The target was lactoylglutathione lyase from Pseudoalteromonas.

Target sequence: MQVDDIRVFVPCKNYQQSCDFYQALGFNVEPASGDLSIATSGECSLFLQRYYKKEFAENLMLQVCVLNINEAFNTISKLTHFDIRFEGIKQEPWGKVIYLWGPSGELLHITELN

Starting antibody Fv, with heavy (HC) and light (LC) chains each numbered sequentially: VH: EVQLQESGAELMKPGASVKISCKATGYTFTLGFIEWIKQRPGHSLEWIGEINPLRGSTYYNEKVKGKVTFTADASSNTAYMQLSSLTSEDSAVYYCARNGPGDRYWGQGTTLTVSS VL: DIELTQSPATLSVTPGDSVSLSCRASQSVNENLHWYQQKSHESPRLLIKYATTLVSGIPSRFSGSGSGTDFTLSINSVETEDFGVYFCQQIYDDYSTFGGGTKLDIK

The predicted pose of the binder on its target:
Amino acid sequence: MQVDDIRVFVPCKNYQQSCDFYQALGFNVEPASGDLSIATSGECSLFLQRYYKKEFAENLMLQVCVLNINEAFNTISKLTHFDIRFEGIKQEPWGKVIYLWGPSGELLHITELN
Amino acid sequence: EVQLQESGAELMKPGASVKISCKATGYTFTLGFIEWIKQRPGHSLEWIGEINPLRGSTYYNEKVKGKVTFTADASSNTAYMQLSSLTSEDSAVYYCARNGPGDRYWGQGTTLTVSS
Amino acid sequence: DIELTQSPATLSVTPGDSVSLSCRASQSVNENLHWYQQKSHESPRLLIKYATTLVSGIPSRFSGSGSGTDFTLSINSVETEDFGVYFCQQIYDDYSTFGGGTKLDIK
Repeated sequence: MQVDDIRVFVPCKNYQQSCDFYQALGFNVEPASGDLSIATSGECSLFLQRYYKKEFAENLMLQVCVLNINEAFNTISKLTHFDIRFEGIKQEPWGKVIYLWGPSGELLHITELN
Repeated sequence: EVQLQESGAELMKPGASVKISCKATGYTFTLGFIEWIKQRPGHSLEWIGEINPLRGSTYYNEKVKGKVTFTADASSNTAYMQLSSLTSEDSAVYYCARNGPGDRYWGQGTTLTVSS
Repeated sequence: DIELTQSPATLSVTPGDSVSLSCRASQSVNENLHWYQQKSHESPRLLIKYATTLVSGIPSRFSGSGSGTDFTLSINSVETEDFGVYFCQQIYDDYSTFGGGTKLDIK
């Protein structure tokens, strides 16, 4: 089996809020159907799904690699009106990380790799 | 076509147990939950709970403690609801429904009558 | 549990009238609310998903509005086949609930 791409489905507790949140993070968010949107940044994409189970969303972790962690932190810090939680920049062996819980409980490892 | 096909009507005596089945076709059975809903004659719909057929995780309405048990058999695409210690209050139509991505689909309902 | 209160309990109208049915949640469910129609001896039929999205095959005279705690199902120019009972369901919480229903009767 040769894999051409991998795309993650993010279950959305509040579909429109999640779409607005990922757009505010810098993704281009476009509807794919009445129940699905594609969030794209460069060649990376993920799906925002109008379907929510806590069991699916709160066990989801993604690494989101960014070019500049300080710029990412400034962006995230302006988004406190969404139902999110984040920690300050941490130094890990593989890079600098912001742990960001999205509006549906999905855990994003915002990472500037070494 | 998505279809949920429930087992046939049941006539039961008080104190007995019954097992109602819900066979799913037309979609991947493990990509969603199966909900169970009760409706007594002339009454509203009452959510009983749901099961994830992939993992076996269950969620029950607090009001049905000890009354119902959900199981699922992924090899036969069938979900089950067992009701125990039947009383006349259990006489109702019982629906299964798909709670997954996309549109929601309902079974045809199973009528349970509990009479002495 | 998130409680859904539907009003009125019964609504009597003449075909051609326009009507609005209310569903109120005890706490915010965002847009995670479905509307169903149920006719005698039938399974519920999904009309509106996620508060405002009309399901394919449902007549355009049906519409849904609201978010948070206050939701409305509207039927523009009621037809004879629209008589029955209407239910709302919240699917926000892992423990879903239904409203008590609104019976739409012919006057």

All structures and binding outcomes described here were predicted computationally rather than measured.

## Mutant 1

LC K49W+Y50F was predicted to weaken binding greatly. In the starting design, LC framework residue K49 formed a salt bridge with target D35, while Y50 in CDR-L2 lay against target R50 and hydrogen-bonded to its backbone. The mutant could not be placed reliably on the target, possibly because it lacked the lysine charge, the tyrosine hydroxyl or both.

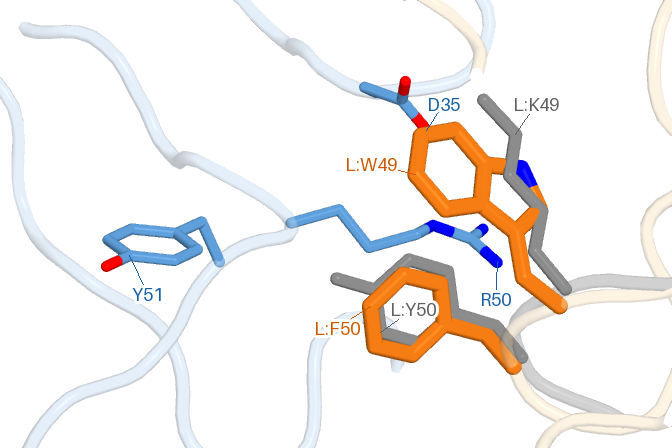
LC K49W+Y50F overlaid on the parent pose near target D35, R50 and Y51, with old side chains gray, new ones orange and target residues blue. Here and below, any dashes link polar atoms that lie close in one sampled model; the discussion ignores those that don't recur across predictions.

## Mutant 2

The predicted effect of LC Y50K+Y92R was strongly negative. The tyrosines had rested against target R50 and K13, respectively, the second from CDR-L3. Positive charges beside these basic residues may have been repelled, although no dependable pose emerged to show this.

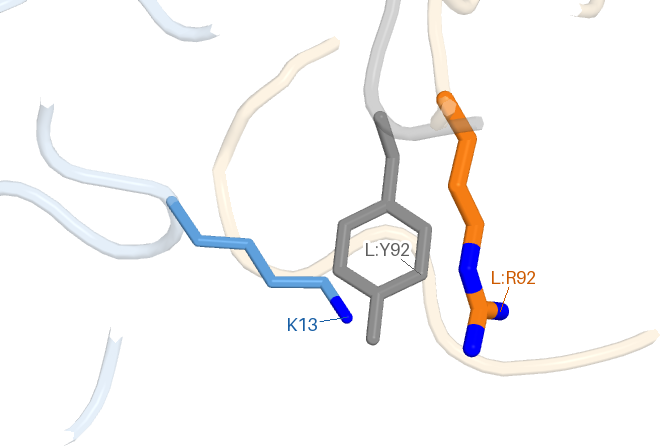
LC Y92R overlaid on the parent pose beside target K13.

## Mutant 3

LC N32D+D94W was predicted to be very harmful. LC N32 in CDR-L1 had hydrogen-bonded to the backbone of target K13, and LC D94 in CDR-L3 had formed a salt bridge with target K53 and touched K54. The mutant's placement was uncertain, but aspartate lacks the amide's hydrogen-bond donor, and tryptophan cannot form a salt bridge.

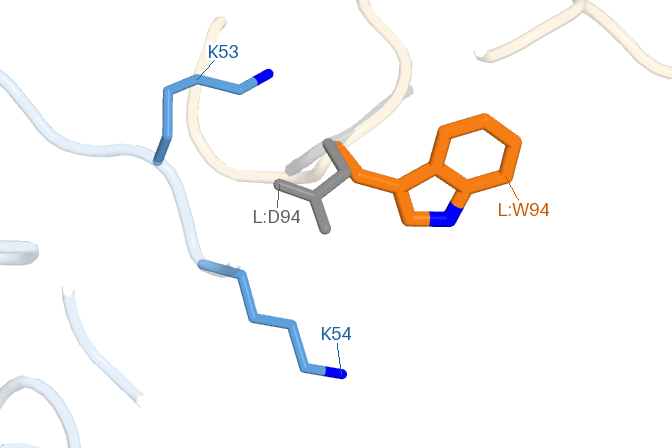
LC D94W overlaid on the parent pose near target K53 and K54.

## Mutant 4

HC I34M+N99D was predicted to strengthen binding, and the mutant became the parent sequence. In CDR-H3, D99 kept the backbone hydrogen bond to target Y51 and added a salt bridge to target K53, which HC E50 also engaged. HC residue 34 made no steady target contact before or after. The added charge pair was therefore the likelier cause, although neither change was tested alone.

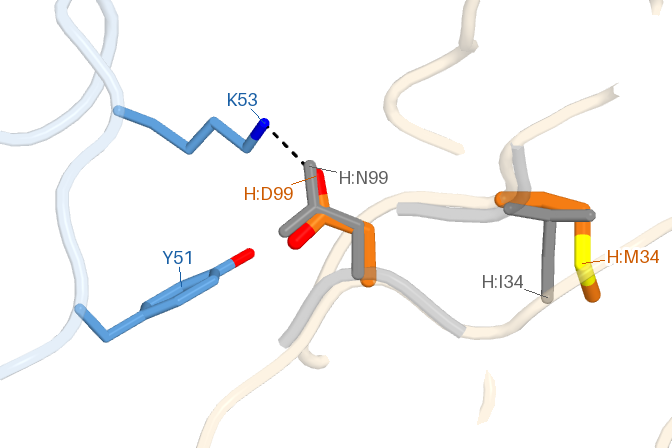
HC I34M+N99D with target Y51 and K53.

## Mutant 5

HC D99N + LC Y50D had a negative predicted effect. Restoring HC N99 removed its salt bridge to target K53. LC D50 still lay against target R50 but lost the tyrosine's hydrogen bond to that residue's backbone. New packing elsewhere, of HC F33 on target E55 and LC D94 on target K54, apparently did not compensate.

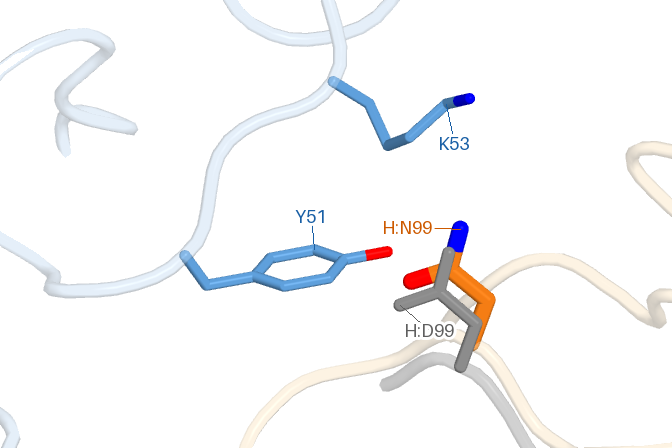
HC D99N with target Y51 and K53.

## Mutant 6

LC E31V+Y92L was predicted to be helpful, and both changes entered the parent sequence. In CDR-L1, E31 had only grazed the target, whereas V31 settled against target N14. LC L92 kept the contact with target K13 and also reached Y52.

LC Y50 gained packing against target Y51 and moved its hydrogen bond from the backbone of target R50 to that of Y52, while HC F33 gained contact with target E55. The smaller, nonpolar side chains may have allowed a closer fit.

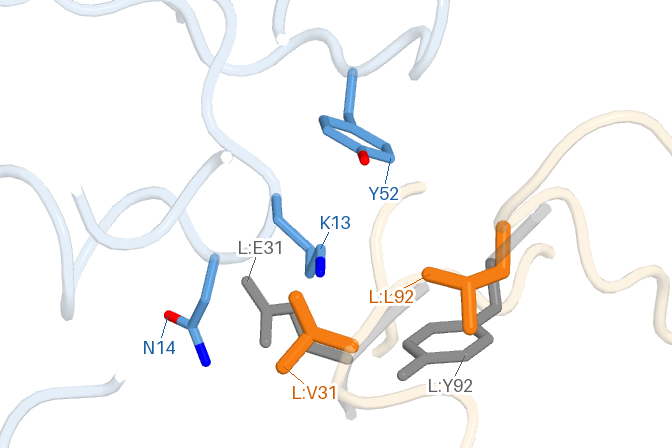
LC E31V+Y92L with target K13, N14 and Y52, the earlier binder overlaid on the new pose.

## Mutant 7

HC F33Q + LC L92V was predicted to weaken binding sharply, and no reliable pose was obtained. F33 in CDR-H1 had contacted target K53, E55 and F56, a role that polar glutamine may fill poorly. The shorter LC valine may also have fallen short of target K13 and Y52.

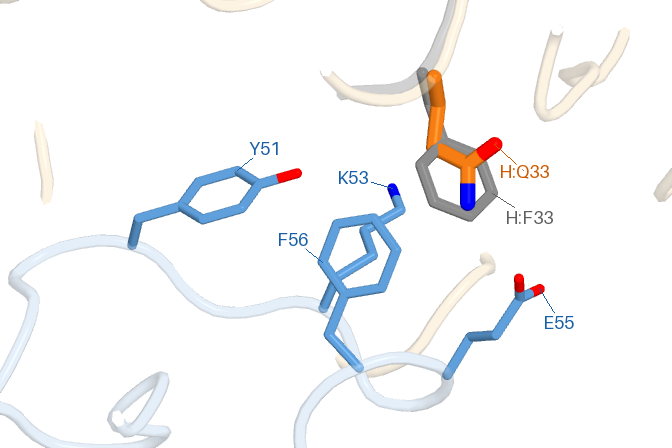
HC F33Q overlaid on the parent pose near target Y51, K53, E55 and F56.

## Mutant 8

The predicted effect of HC L31T + LC I91T was positive, and this mutant became the parent sequence. T31 in CDR-H1 brushed target F56, where leucine had made no steady contact. In CDR-L3, residue 91 traded a marginal contact with target K53 for one with Y52, and LC D93 lost its packing against target K54. These contacts did not explain the gain.

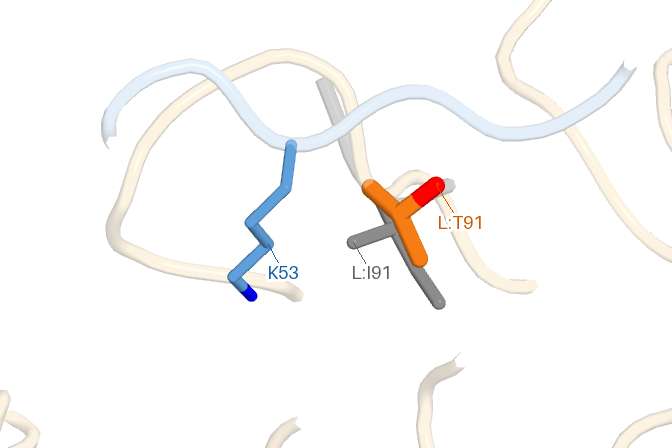
LC I91T with target K53.

## Mutant 9

LC V31L+D94E was predicted to be very harmful, leaving the binding mode unresolved. LC V31 had rested on target N14, while LC D94 by now only skimmed target K54 and E55. Each change preserved chemical character but added a carbon, so crowding was a possible cause.

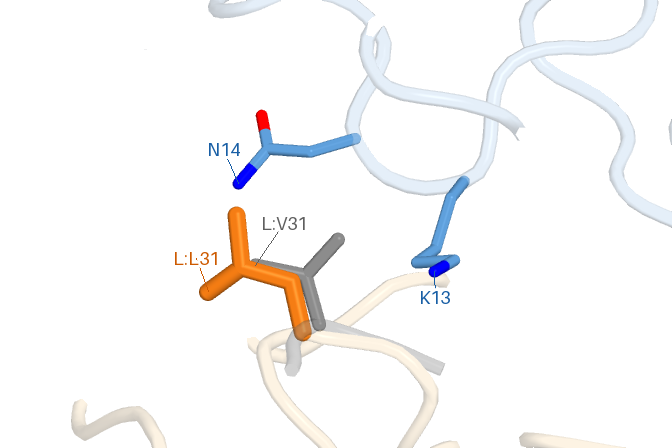
LC V31L overlaid on the parent pose near target K13 and N14.

## Mutant 10

HC D99G+G102D, both in CDR-H3, had a strongly negative predicted effect and yielded no trustworthy pose. Glycine removed the carboxylate that had paired with target K53. HC G102 had lightly touched target D35, so an aspartate there may have added crowding or repulsion.

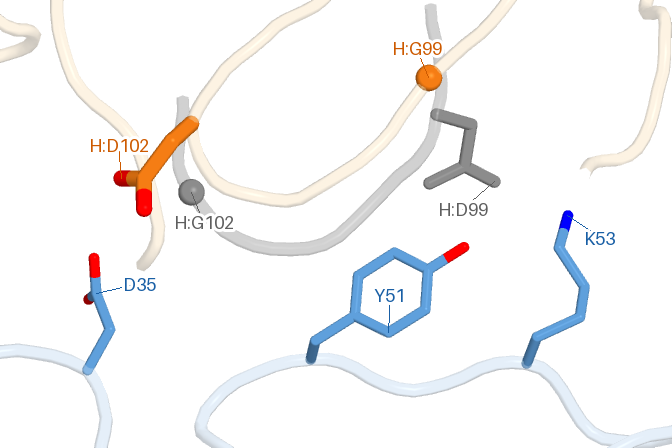
HC D99G+G102D with target D35, Y51 and K53.

## Mutant 11

HC G102S + LC Y50E was predicted to weaken binding greatly. HC S102, like glycine, only grazed target D35. LC E50 stayed against target R50 but formed no salt bridge, and lost both the packing on target Y51 and the hydrogen bond to the Y52 backbone. Among other shifts, LC D94 hydrogen-bonded to the backbone of target E55, with their negative charges close together. The lost tyrosine contacts seemed the likeliest cause.

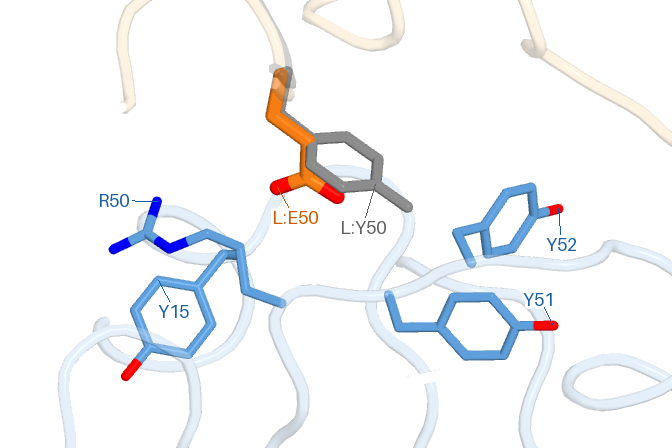
LC Y50E with target Y15, R50, Y51 and Y52.

## Mutant 12

HC N52R+Y59H was predicted to be harmless but no real improvement, so the parent sequence was retained. Both CDR-H2 residues had hydrogen-bonded to target E55. HC R52 formed a salt bridge with it and lay against target F56, but HC H59 scarcely reached it. HC F33 and S57 also lost their contacts with target E55, and HC D99 its backbone hydrogen bond to target Y51. Gains and losses appeared to cancel.

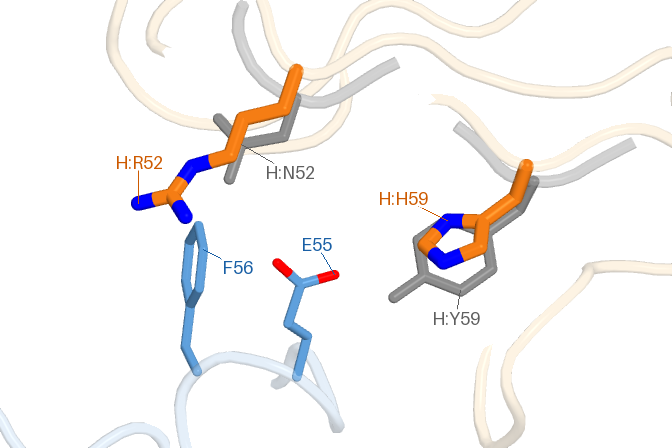
HC N52R+Y59H with target E55 and F56.

## Mutant 13

For HC F33D + LC N32D, the predicted effect was strongly negative, with no credible placement. A small acid replaced the HC ring that had covered target K53, E55 and F56, and E55 may have repelled it. The LC change again put the hydrogen bond to the target K13 backbone at risk.

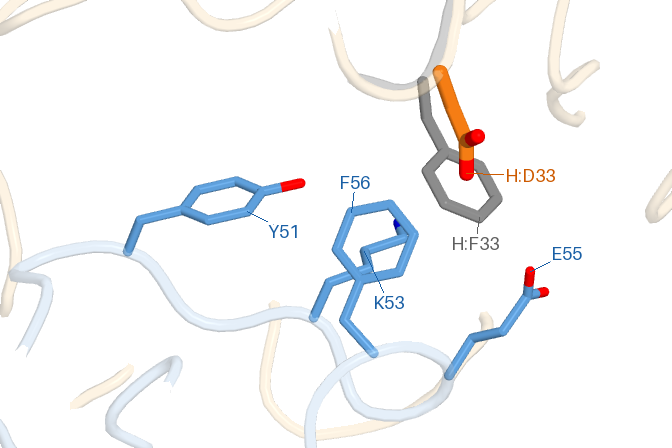
HC F33D overlaid on the parent pose near target Y51, K53, E55 and F56.

## Mutant 14

HC F33Y+G102R was predicted to be highly harmful, and the pose was uncertain. Tyrosine kept the aromatic ring, and arginine could in principle have paired with target D35. There may have been too little room for the added hydroxyl, or for a long side chain in place of glycine.

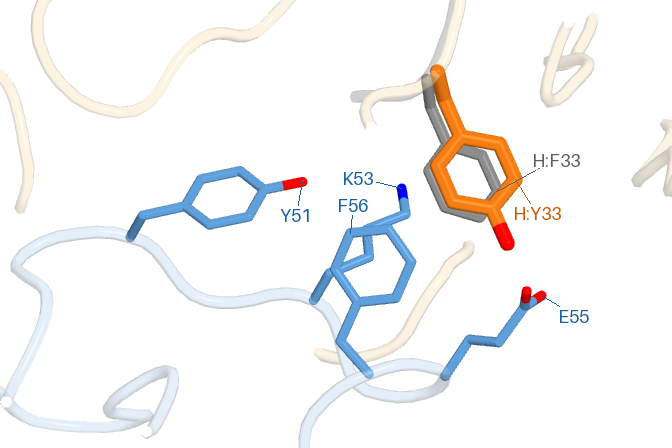
HC F33Y overlaid on the parent pose near target Y51, K53, E55 and F56.

## Mutant 15

HC F33Y+P101G was predicted to weaken binding severely, without a reliable pose. P101 in CDR-H3 had rested against target Y51, and glycine would remove that surface and loosen the loop. A second poor result cast suspicion on HC F33Y, although its partner change could have been responsible each time.

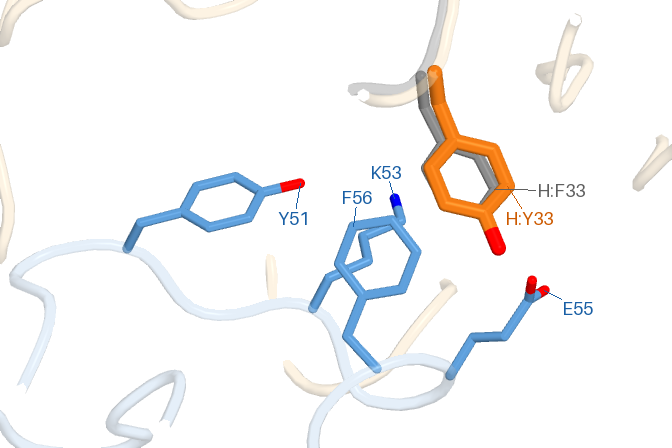
HC F33Y superimposed on the parent pose, with target Y51, K53, E55 and F56.

## Mutant 16

LC Y50H+T91D had a large negative predicted effect. LC H50 kept contact with target R50 but lost the Y51 packing and the hydrogen bond to the Y52 backbone, suggesting that the smaller ring lacked tyrosine's reach. LC D91 lost threonine's light contact with target Y52. New contacts from LC D93 and D94 around target K53 and K54 apparently did not offset this.

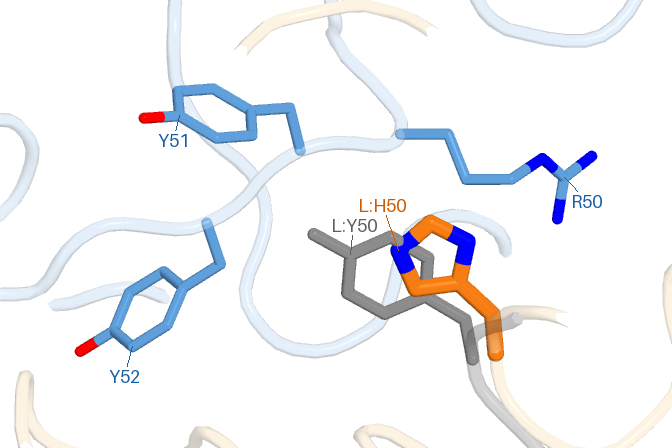
LC Y50H with target R50, Y51 and Y52.

## Mutant 17

LC V31E+L92Y, which restored two starting residues, was predicted to be very harmful. LC E31 formed a salt bridge with target R50 in place of valine's packing on N14, and LC Y92 touched target K13 but not Y52. LC Y50 also lost its contacts with target Y51 and Y52. Together with mutant 6, this suggested that close fit here mattered more than an extra charge pair.

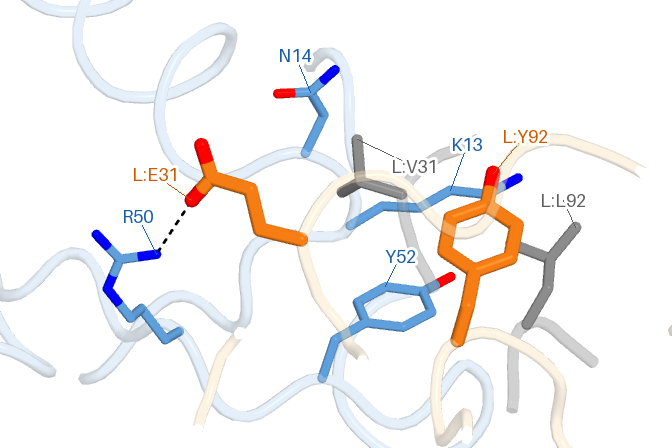
LC V31E+L92Y with target K13, N14, R50 and Y52.

## Final design

The best design was mutant 8, which carried HC L31T+I34M+N99D and LC E31V+I91T+Y92L. Together these changes were predicted to strengthen binding greatly over the starting design, and the interface was modelled with confidence.

Final sequence: VH: EVQLQESGAELMKPGASVKISCKATGYTFTTGFMEWIKQRPGHSLEWIGEINPLRGSTYYNEKVKGKVTFTADASSNTAYMQLSSLTSEDSAVYYCARDGPGDRYWGQGTTLTVSS VL: DIELTQSPATLSVTPGDSVSLSCRASQSVNVNLHWYQQKSHESPRLLIKYATTLVSGIPSRFSGSGSGTDFTLSINSVETEDFGVYFCQQTLDDYSTFGGGTKLDIK

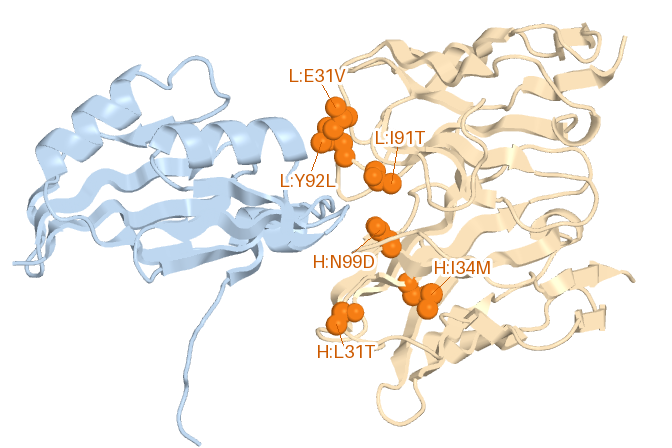
The final complex, with the target pale blue, the binder pale orange and side chains that differ from the start as orange spheres.

## What the predictions favored

On the HC, the predictions favored acidic E50 and D99 around target K53, phenylalanine at position 33 against target K53, E55 and F56, and proline at 101 against target Y51. HC N52, S57 and Y59 supplied hydrogen bonds to target E55, where an arginine and histidine at HC 52 and 59 were also tolerated.

On the LC, they favored tyrosine at 50, spanning target R50 to Y52, and modestly sized nonpolar side chains in V31, against target N14, and L92, against target K13 and Y52. Basic LC K49 paired with target D35, while polar LC N30, N32 and T53 hydrogen-bonded to target N14, the K13 backbone and R50.

The predictions disfavored every mutant that replaced HC F33, HC G102 or LC Y50, removed HC D99, or introduced LC N32D. Larger residues at LC 31 or 94 also accompanied losses, and adding a complementary charge at the expense of packing did not pay. Because changes were always made in pairs, these preferences at single positions remain inferences.